# Fitting a nanobody to a DUF192 domain-containing protein

The surface this nanobody covers, on a DUF192 domain-containing protein from Chloroflexota, is made mostly of loops, with a helical stretch alongside. It offers aromatic and aliphatic side chains, mixed with charged groups.

Target sequence: MPARWVTVYNAEGRPLARLRLCRSLACRGRGLMFRRALDEEDGLFFVFPRAGRWETAIHMFFVFFPIAAIWLDEEGRIVHAVEARPFRVYLPPRPARYLIEGSIRLLREAHVGEVWTWREDNGAS

Starting nanobody: QLQLVESGGGLVQAGGSMRLSCAASRNVRLYIMGWHRQAPGKQRELVAKILGEITDYADSVKGRFTISRDNTKNTVYLQMNSLKVEDTAVYYCAARLPLEGEKYWGQGTQVTVSS

In silico complex, binder last:
Amino acid sequence: MPARWVTVYNAEGRPLARLRLCRSLACRGRGLMFRRALDEEDGLFFVFPRAGRWETAIHMFFVFFPIAAIWLDEEGRIVHAVEARPFRVYLPPRPARYLIEGSIRLLREAHVGEVWTWREDNGAS
Amino acid sequence: QLQLVESGGGLVQAGGSMRLSCAASRNVRLYIMGWHRQAPGKQRELVAKILGEITDYADSVKGRFTISRDNTKNTVYLQMNSLKVEDTAVYYCAARLPLEGEKYWGQGTQVTVSS
Repeated sequence: MPARWVTVYNAEGRPLARLRLCRSLACRGRGLMFRRALDEEDGLFFVFPRAGRWETAIHMFFVFFPIAAIWLDEEGRIVHAVEARPFRVYLPPRPARYLIEGSIRLLREAHVGEVWTWREDNGAS
Repeated sequence: QLQLVESGGGLVQAGGSMRLSCAASRNVRLYIMGWHRQAPGKQRELVAKILGEITDYADSVKGRFTISRDNTKNTVYLQMNSLKVEDTAVYYCAARLPLEGEKYWGQGTQVTVSS
């Protein structure tokens, strides 16, 4: 069974979040649109087909609350982290392969240059 | 449906300047806007793109071309300076939303640079 979730770990190996895996074009296009809120463990882990700056740009159209947007390169290094606000667009300054959209509290953990890791799982929770 | 209409092309001597415009049929503030060109017998290539205030350029035009936008007029510009004969091409405006695969194209405008 393909993984539906990923657990993300900081540079020290501490678990930070359990996020829904988001690989398809449809999932990436929808993102967190039309959600009323996001709790601390809610969010998406985007996997893009290739690394890029423009391929990983986001818009906050129909996302009505601030979120953490954290871009990771192919090695899992944070290249960009912002509080993404409604009706704005964001583009990383360097190529990314993965994107975390989640609770704004993740920003306290996200420092550009740090390497995060993750595990994909088929967990029932 | 988004419609894009290019204007400003024509004939210009090498070393000259020209400004292309791309009028969008609706607000494009959240779109990745770009200019592409296709010379006879060649593949269409990216020239410049813009999202918000962030820009990127093909190596062959860096320092000579500037992409800009006026969101109050839903218009994107390409200022082309120090034009060369190899800049001769049909120039196309393009638009898409981030994270979406759909791309909209204008009809193109001819730019011809004579020596």

Numbering is sequential along each chain, not by an antibody scheme. Initially, binder Ile32 in CDR1 and Lys49, Leu51, Ile54 and Asp56 in CDR2 gather around target Trp54. Binder Leu30 lies against target Phe61 and Val89, while CDR3 residues Pro98 and Leu99 meet the loop around target Ala57.

All structures and outcomes here are computational predictions for the interface, not measurements. Each trial makes replacements in the parent, the best binder so far.

## Trial 1: K49M and L99I

The K49M and L99I variant is predicted to bind more weakly than the parent. Binder Lys49 normally rests on target Trp54, and Leu99 on target Arg28, Phe48, Ala57 and Ile58. The variant cannot be placed reliably, so neither the lost charge nor the altered branching can be singled out.

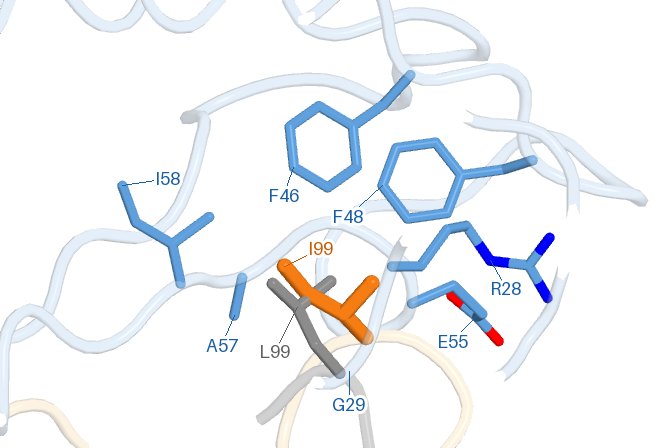
L99I near target Arg28, Phe48 and Ile58, with the old side chain gray, the new one orange and target residues blue. Here and below, any dashes link polar atoms that lie close in one sampled model; the text follows the consensus of the predictions, so the two can differ.

## Trial 2: R29F and P98T

With R29F and P98T applied, predicted binding is reduced. In the parent, Arg29 hydrogen-bonds to the backbone of target Phe87, and Pro98 sits against target Ala57, Ile58 and His59. Phenylalanine cannot make that side-chain bond and threonine adds polarity, but the new pose is too uncertain to interpret.

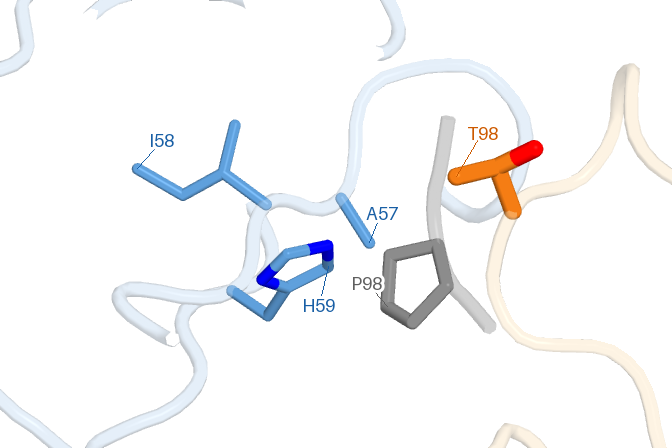
P98T, overlaid on the parent's pose, beside target Ala57, Ile58 and His59.

## Trial 3: R29M and T55W

Once R29M and T55W are introduced, modelled binding is about the same, and the parent stays. Binder Met29 gives up the hydrogen bond and only brushes target Phe61 and Phe62, while Trp55, like the threonine, grazes target Trp54. The bond seems dispensable, though packing gained elsewhere may compensate.

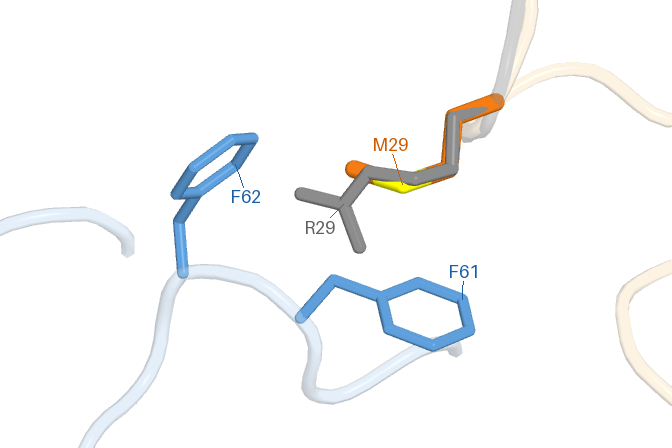
R29M near target Phe61 and Phe62, with the parent overlaid on the new pose.

## Trial 4: D56R and L99A

The predicted outcome of D56R and L99A is a loss of binding. One replacement reverses a charge beside target Trp54; the other removes most of the side chain reaching target Arg28 and Phe48. Either could matter, and no dependable pose emerges.

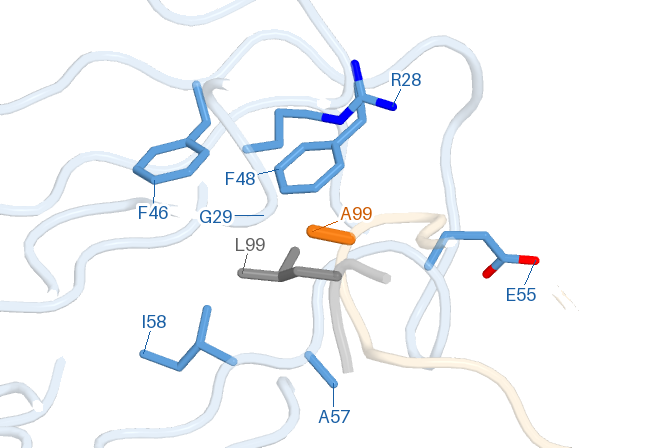
L99A among target Arg28, Phe48, Ala57 and Ile58.

## Trial 5: P98S

The P98S variant has weaker predicted binding than the parent. A rigid, nonpolar ring against target Ala57, Ile58 and His59 gives way to a small polar group, and the binder's placement becomes uncertain. This position probably prefers nonpolar bulk.

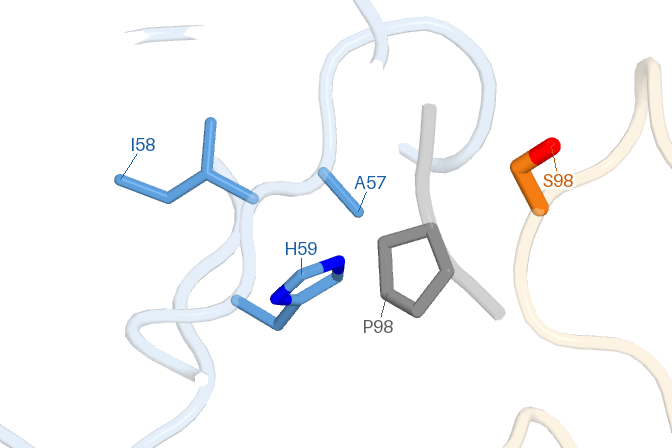
P98S beside target Ala57, Ile58 and His59.

## Trial 6: L30I and I32Y

With L30I and I32Y applied, binding is expected to fall. Binder Leu30 ordinarily contacts target Phe61 and Val89, and Ile32 contacts target Trp54. Shifted branching or a bulky ring might spoil that fit, but there is no trustworthy pose to check.

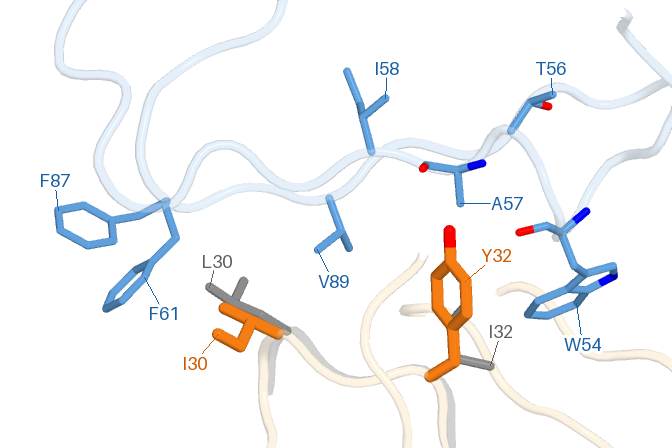
L30I and I32Y, overlaid on the parent's pose, near target Trp54, Phe61 and Val89.

## Trial 7: P98V and G101D

Once P98V and G101D are introduced, the nanobody is predicted to bind more tightly. Val98 keeps proline's contacts with target Ala57, Ile58 and His59. Where Gly101 merely skims target Leu25, Asp101 forms a salt bridge with target Arg28. Binder Arg96 also gains a hydrogen bond to the backbone of target Trp54. The credit cannot be divided, and both replacements carry forward.

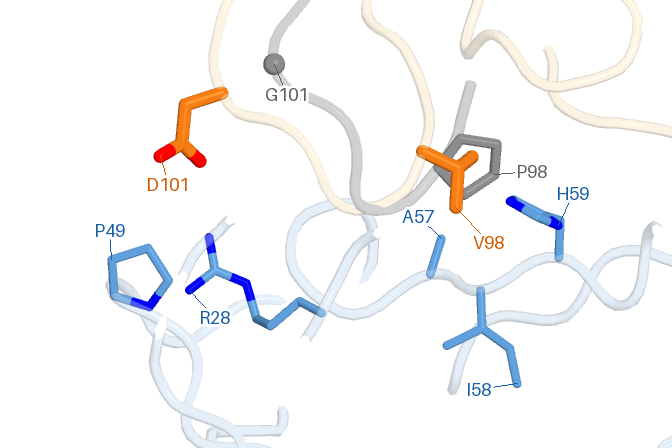
P98V and G101D with target Arg28, Pro49, Ala57, Ile58 and His59.

## Trial 8: L97R and L99R

The computed outcome of L97R and L99R is an improvement, and both enter the parent. Binder Leu97 has no stable contact, whereas Arg97 hydrogen-bonds to the backbone of target Gly29. Arg99 keeps leucine's packing on target Arg28, Phe48 and Ile58, and adds target Phe46, backbone hydrogen bonds with target Arg28 and His59, and a salt bridge with target Glu101. Arginine plausibly suits this site because its long stem packs while its tip reaches polar partners.

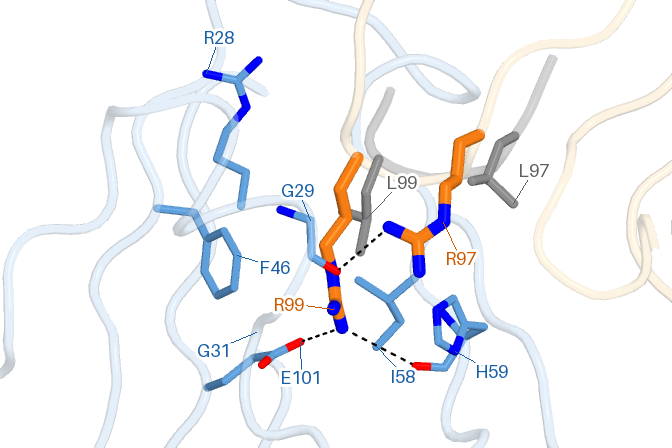
L97R and L99R with target Arg28, Gly29, Phe46, His59 and Glu101.

## Trial 9: I50L

The I50L variant is modelled as a weaker binder than the parent. Both side chains make only glancing contact with target Trp54, so the contacts do not explain the loss.

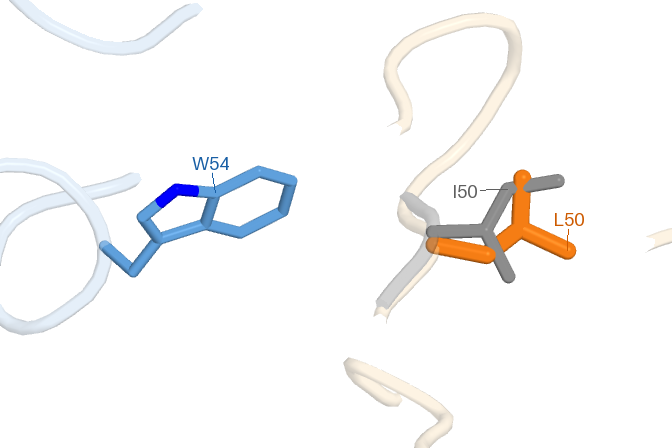
I50L beside target Trp54.

## Trial 10: I50E and V98S

With I50E and V98S applied, predicted binding is greatly reduced. Binder Ser98 trades packing on target Ile58 and His59 for a hydrogen bond to the backbone of target Ala57, and Arg99 loses its bond to target His59. This fits a nonpolar preference at position 98, although the new charge of Glu50, still marginal to the interface, may contribute.

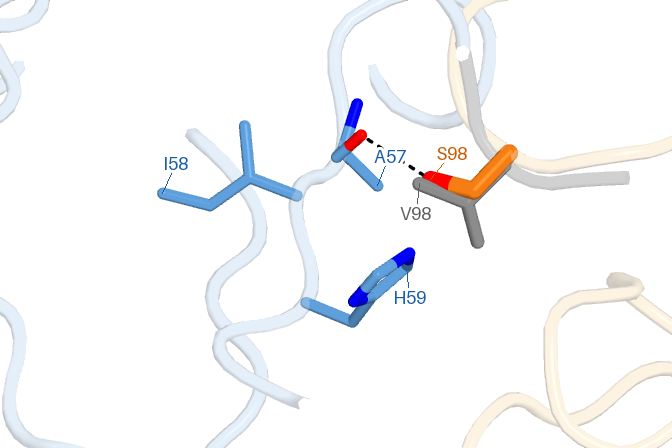
V98S beside target Ala57, Ile58 and His59.

## Trial 11: R97G

Once R97G is introduced, the nanobody becomes a far weaker binder in the prediction. The bond to target Gly29 disappears, and binder Arg99 loses packing on target Phe48 and backbone bonds with target Arg28 and His59. Glycine's flexibility may loosen CDR3, spreading the damage beyond one position.

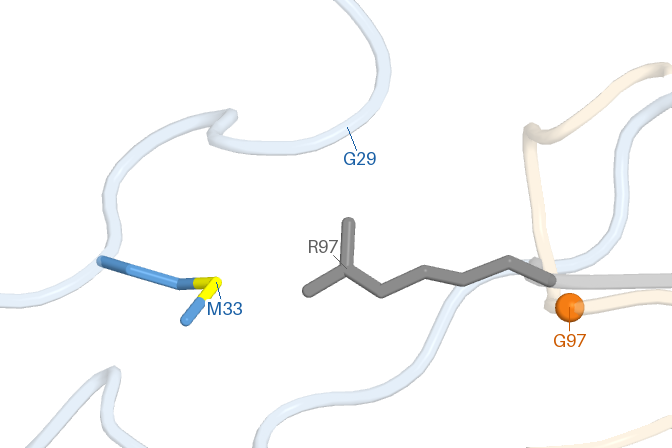
R97G near target Gly29 and Met33.

## Trial 12: I50L and R99N

The predicted outcome of I50L and R99N is a large loss. Binder Leu50 stays peripheral, while the short Asn99 holds only target Arg28, giving up target Phe46, Phe48, Ile58, His59 and Glu101. Because I50L alone costs less, R99N probably accounts for the extra damage.

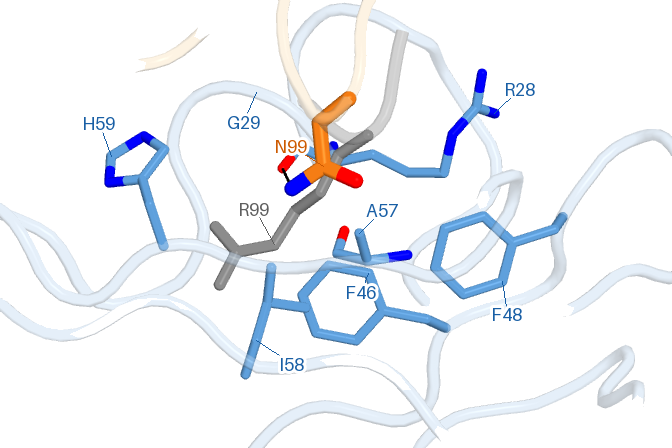
R99N among target Arg28, Phe46, Phe48 and His59.

## Trial 13: I32R and L51V

The I32R and L51V variant is expected to bind far more weakly than the parent. Binder Ile32 normally touches target Trp54, and Leu51 target Val89. Adding charge and shortening a side chain may both disrupt this nonpolar patch, but the modelling settles on no convincing pose.

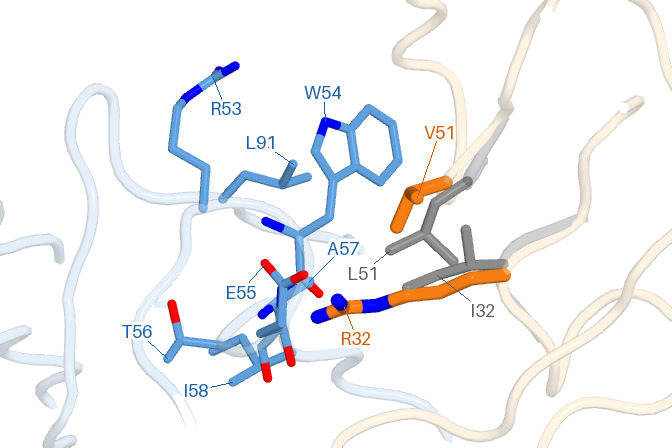
I32R and L51V, overlaid on the parent's pose, near target Trp54 and Leu91.

## Trial 14: I54V and R99K

With I54V and R99K applied, computed binding is reduced. The smaller Val54 loses target Val89. Lys99 keeps the salt bridge with target Glu101 but loses target Phe46, Phe48 and His59. Positive charge alone may be insufficient, though either replacement could be responsible.

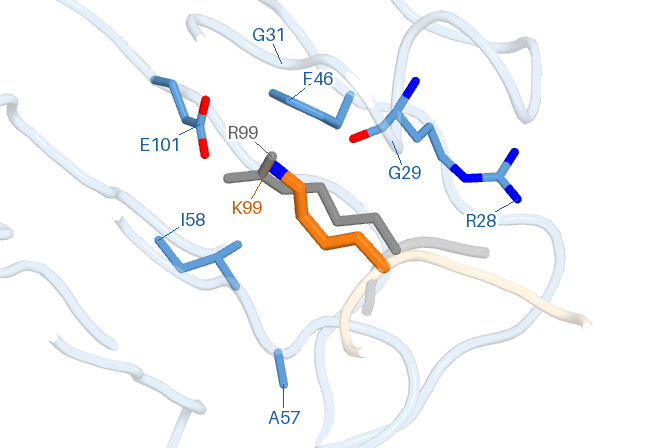
R99K with target Arg28, Phe46, Ile58 and Glu101.

## Trial 15: E100Y

Once E100Y is introduced, predicted binding is neither clearly tighter nor weaker, so the parent stays. Tyrosine lies against target Leu25 and Gly29 as glutamate does, its ring finding no new partner, while binder Arg99 loses contact with target Phe48.

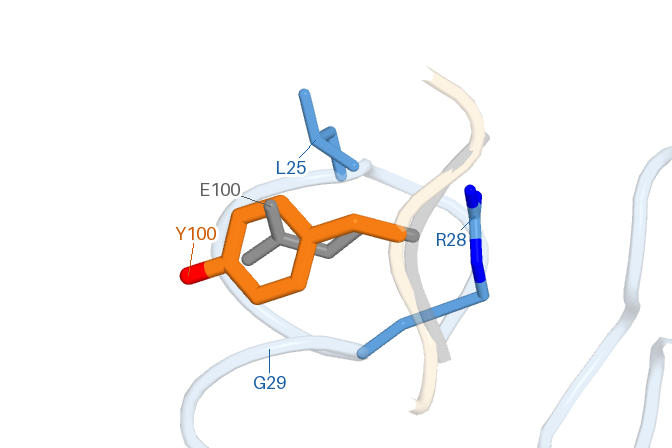
E100Y beside target Leu25, Arg28 and Gly29.

## Trial 16: E100L

The modelled outcome of E100L is an improvement, and it carries forward. Leu100 retains target Leu25 and Gly29 and adds packing on target Arg28, suggesting that an aliphatic side chain fits this helix well. Binder Arg99 gains a bond to the backbone of target Gly29 while losing its links to target His59 and Glu101, so that salt bridge appears inessential.

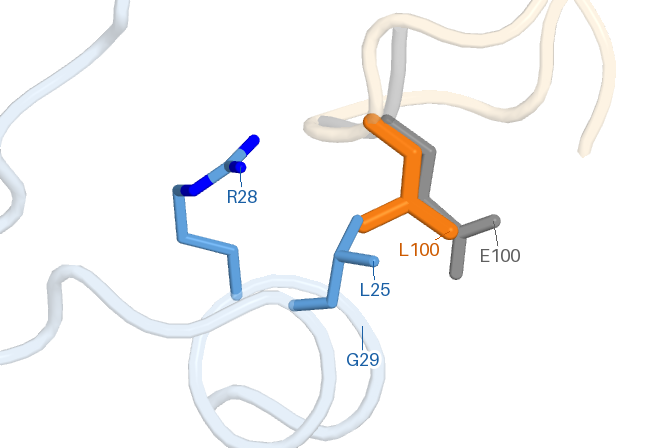
E100L beside target Leu25, Arg28 and Gly29.

## Trial 17: I50M and R99N

The I50M and R99N variant has far weaker predicted binding than the parent. Binder Met50, like isoleucine, hardly reaches target Trp54. Asn99 makes only faint contacts where arginine bonds to target Arg28 and Gly29 and rests on target Phe46 and Phe48. Lost reach is a likely cause, though I50M may share the blame.

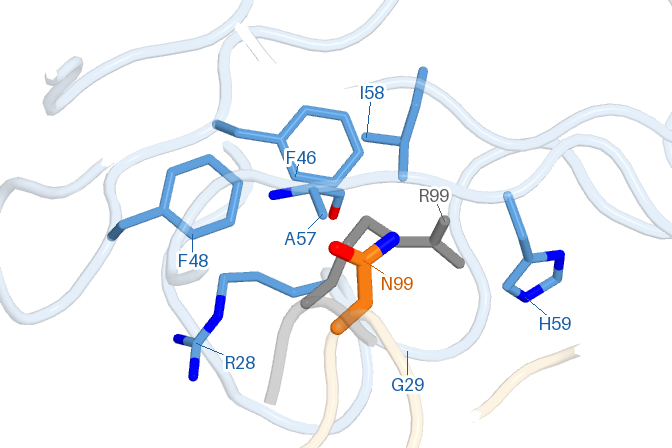
R99N among target Arg28, Gly29, Phe46 and Phe48.

## Trial 18: R99H

With R99H applied, binding is predicted to drop sharply. His99 still contacts target Arg28, Phe46 and Phe48, and bonds to the backbone of target Ala57 instead of Gly29. Binder Leu100 loses packing on target Arg28, and Asp101 on target Pro49. The ring may displace its neighbours, but the contacts only partly explain so large a loss.

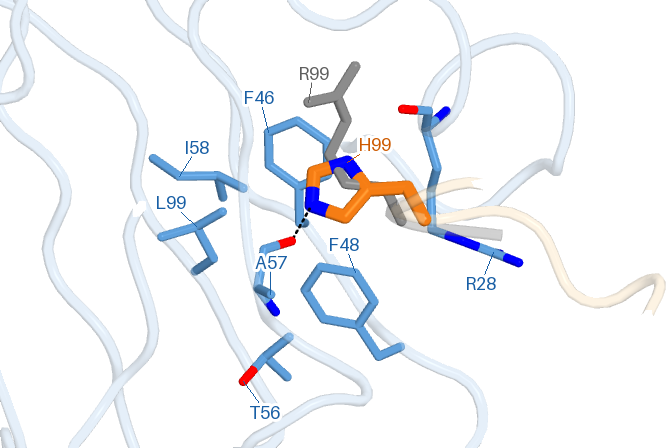
R99H among target Arg28, Phe46, Phe48 and Ala57.

## Trial 19: K49W and G52F

Once K49W and G52F are introduced, the nanobody is expected to bind far more weakly. In the parent, Lys49 lies against target Trp54 and Gly52 just reaches target Val89. Two large rings may crowd CDR2, although the variant's position is too uncertain to confirm this.

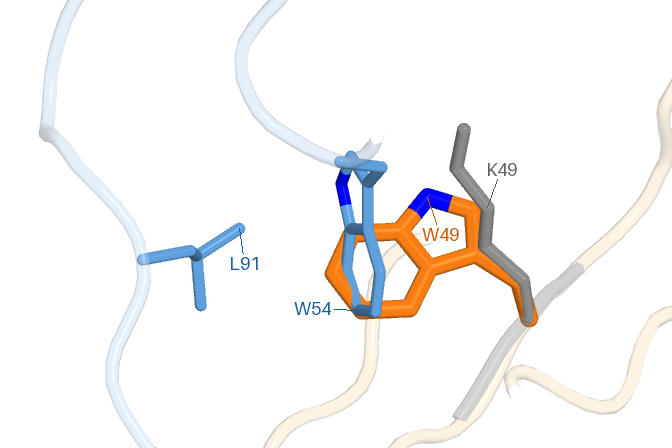
K49W, overlaid on the parent's pose, near target Trp54 and Leu91.

## The design with L97R, P98V, L99R, E100L and G101D

The best design comes from trial 16 and is predicted to bind far better than the start, with a confidently modelled interface. All its replacements lie in CDR3.

Final sequence: QLQLVESGGGLVQAGGSMRLSCAASRNVRLYIMGWHRQAPGKQRELVAKILGEITDYADSVKGRFTISRDNTKNTVYLQMNSLKVEDTAVYYCAARRVRLDEKYWGQGTQVTVSS

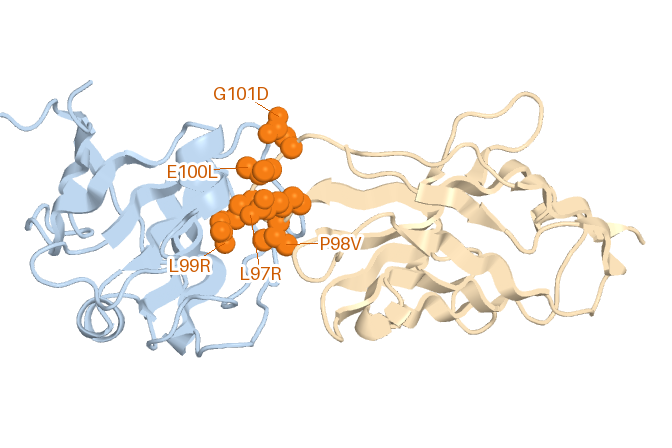
The final complex, with the target pale blue, the binder pale orange and side chains that differ from the start as orange spheres.

## What this target wants

The predictions favor a binder that holds both the region around target Trp54 and the helix around target Arg28. For the first, they favor keeping binder Leu30, Ile32, Leu51 and Ile54 as aliphatic packing residues, alongside Lys49 and Asp56. Added bulk or altered charge fares poorly at the positions tried among these, though always in paired replacements. Binder Ile50 is also best retained, despite its slight contact.

In CDR3, the predictions favor Arg97 for reaching the target backbone, a compact nonpolar residue at 98, and Arg99 for combining packing with hydrogen bonds. Leu100 suits the helix, and Asp101, tested only together with Val98, pairs with target Arg28. They disfavor glycine at 97, serine at 98, and shorter substitutes for arginine at 99.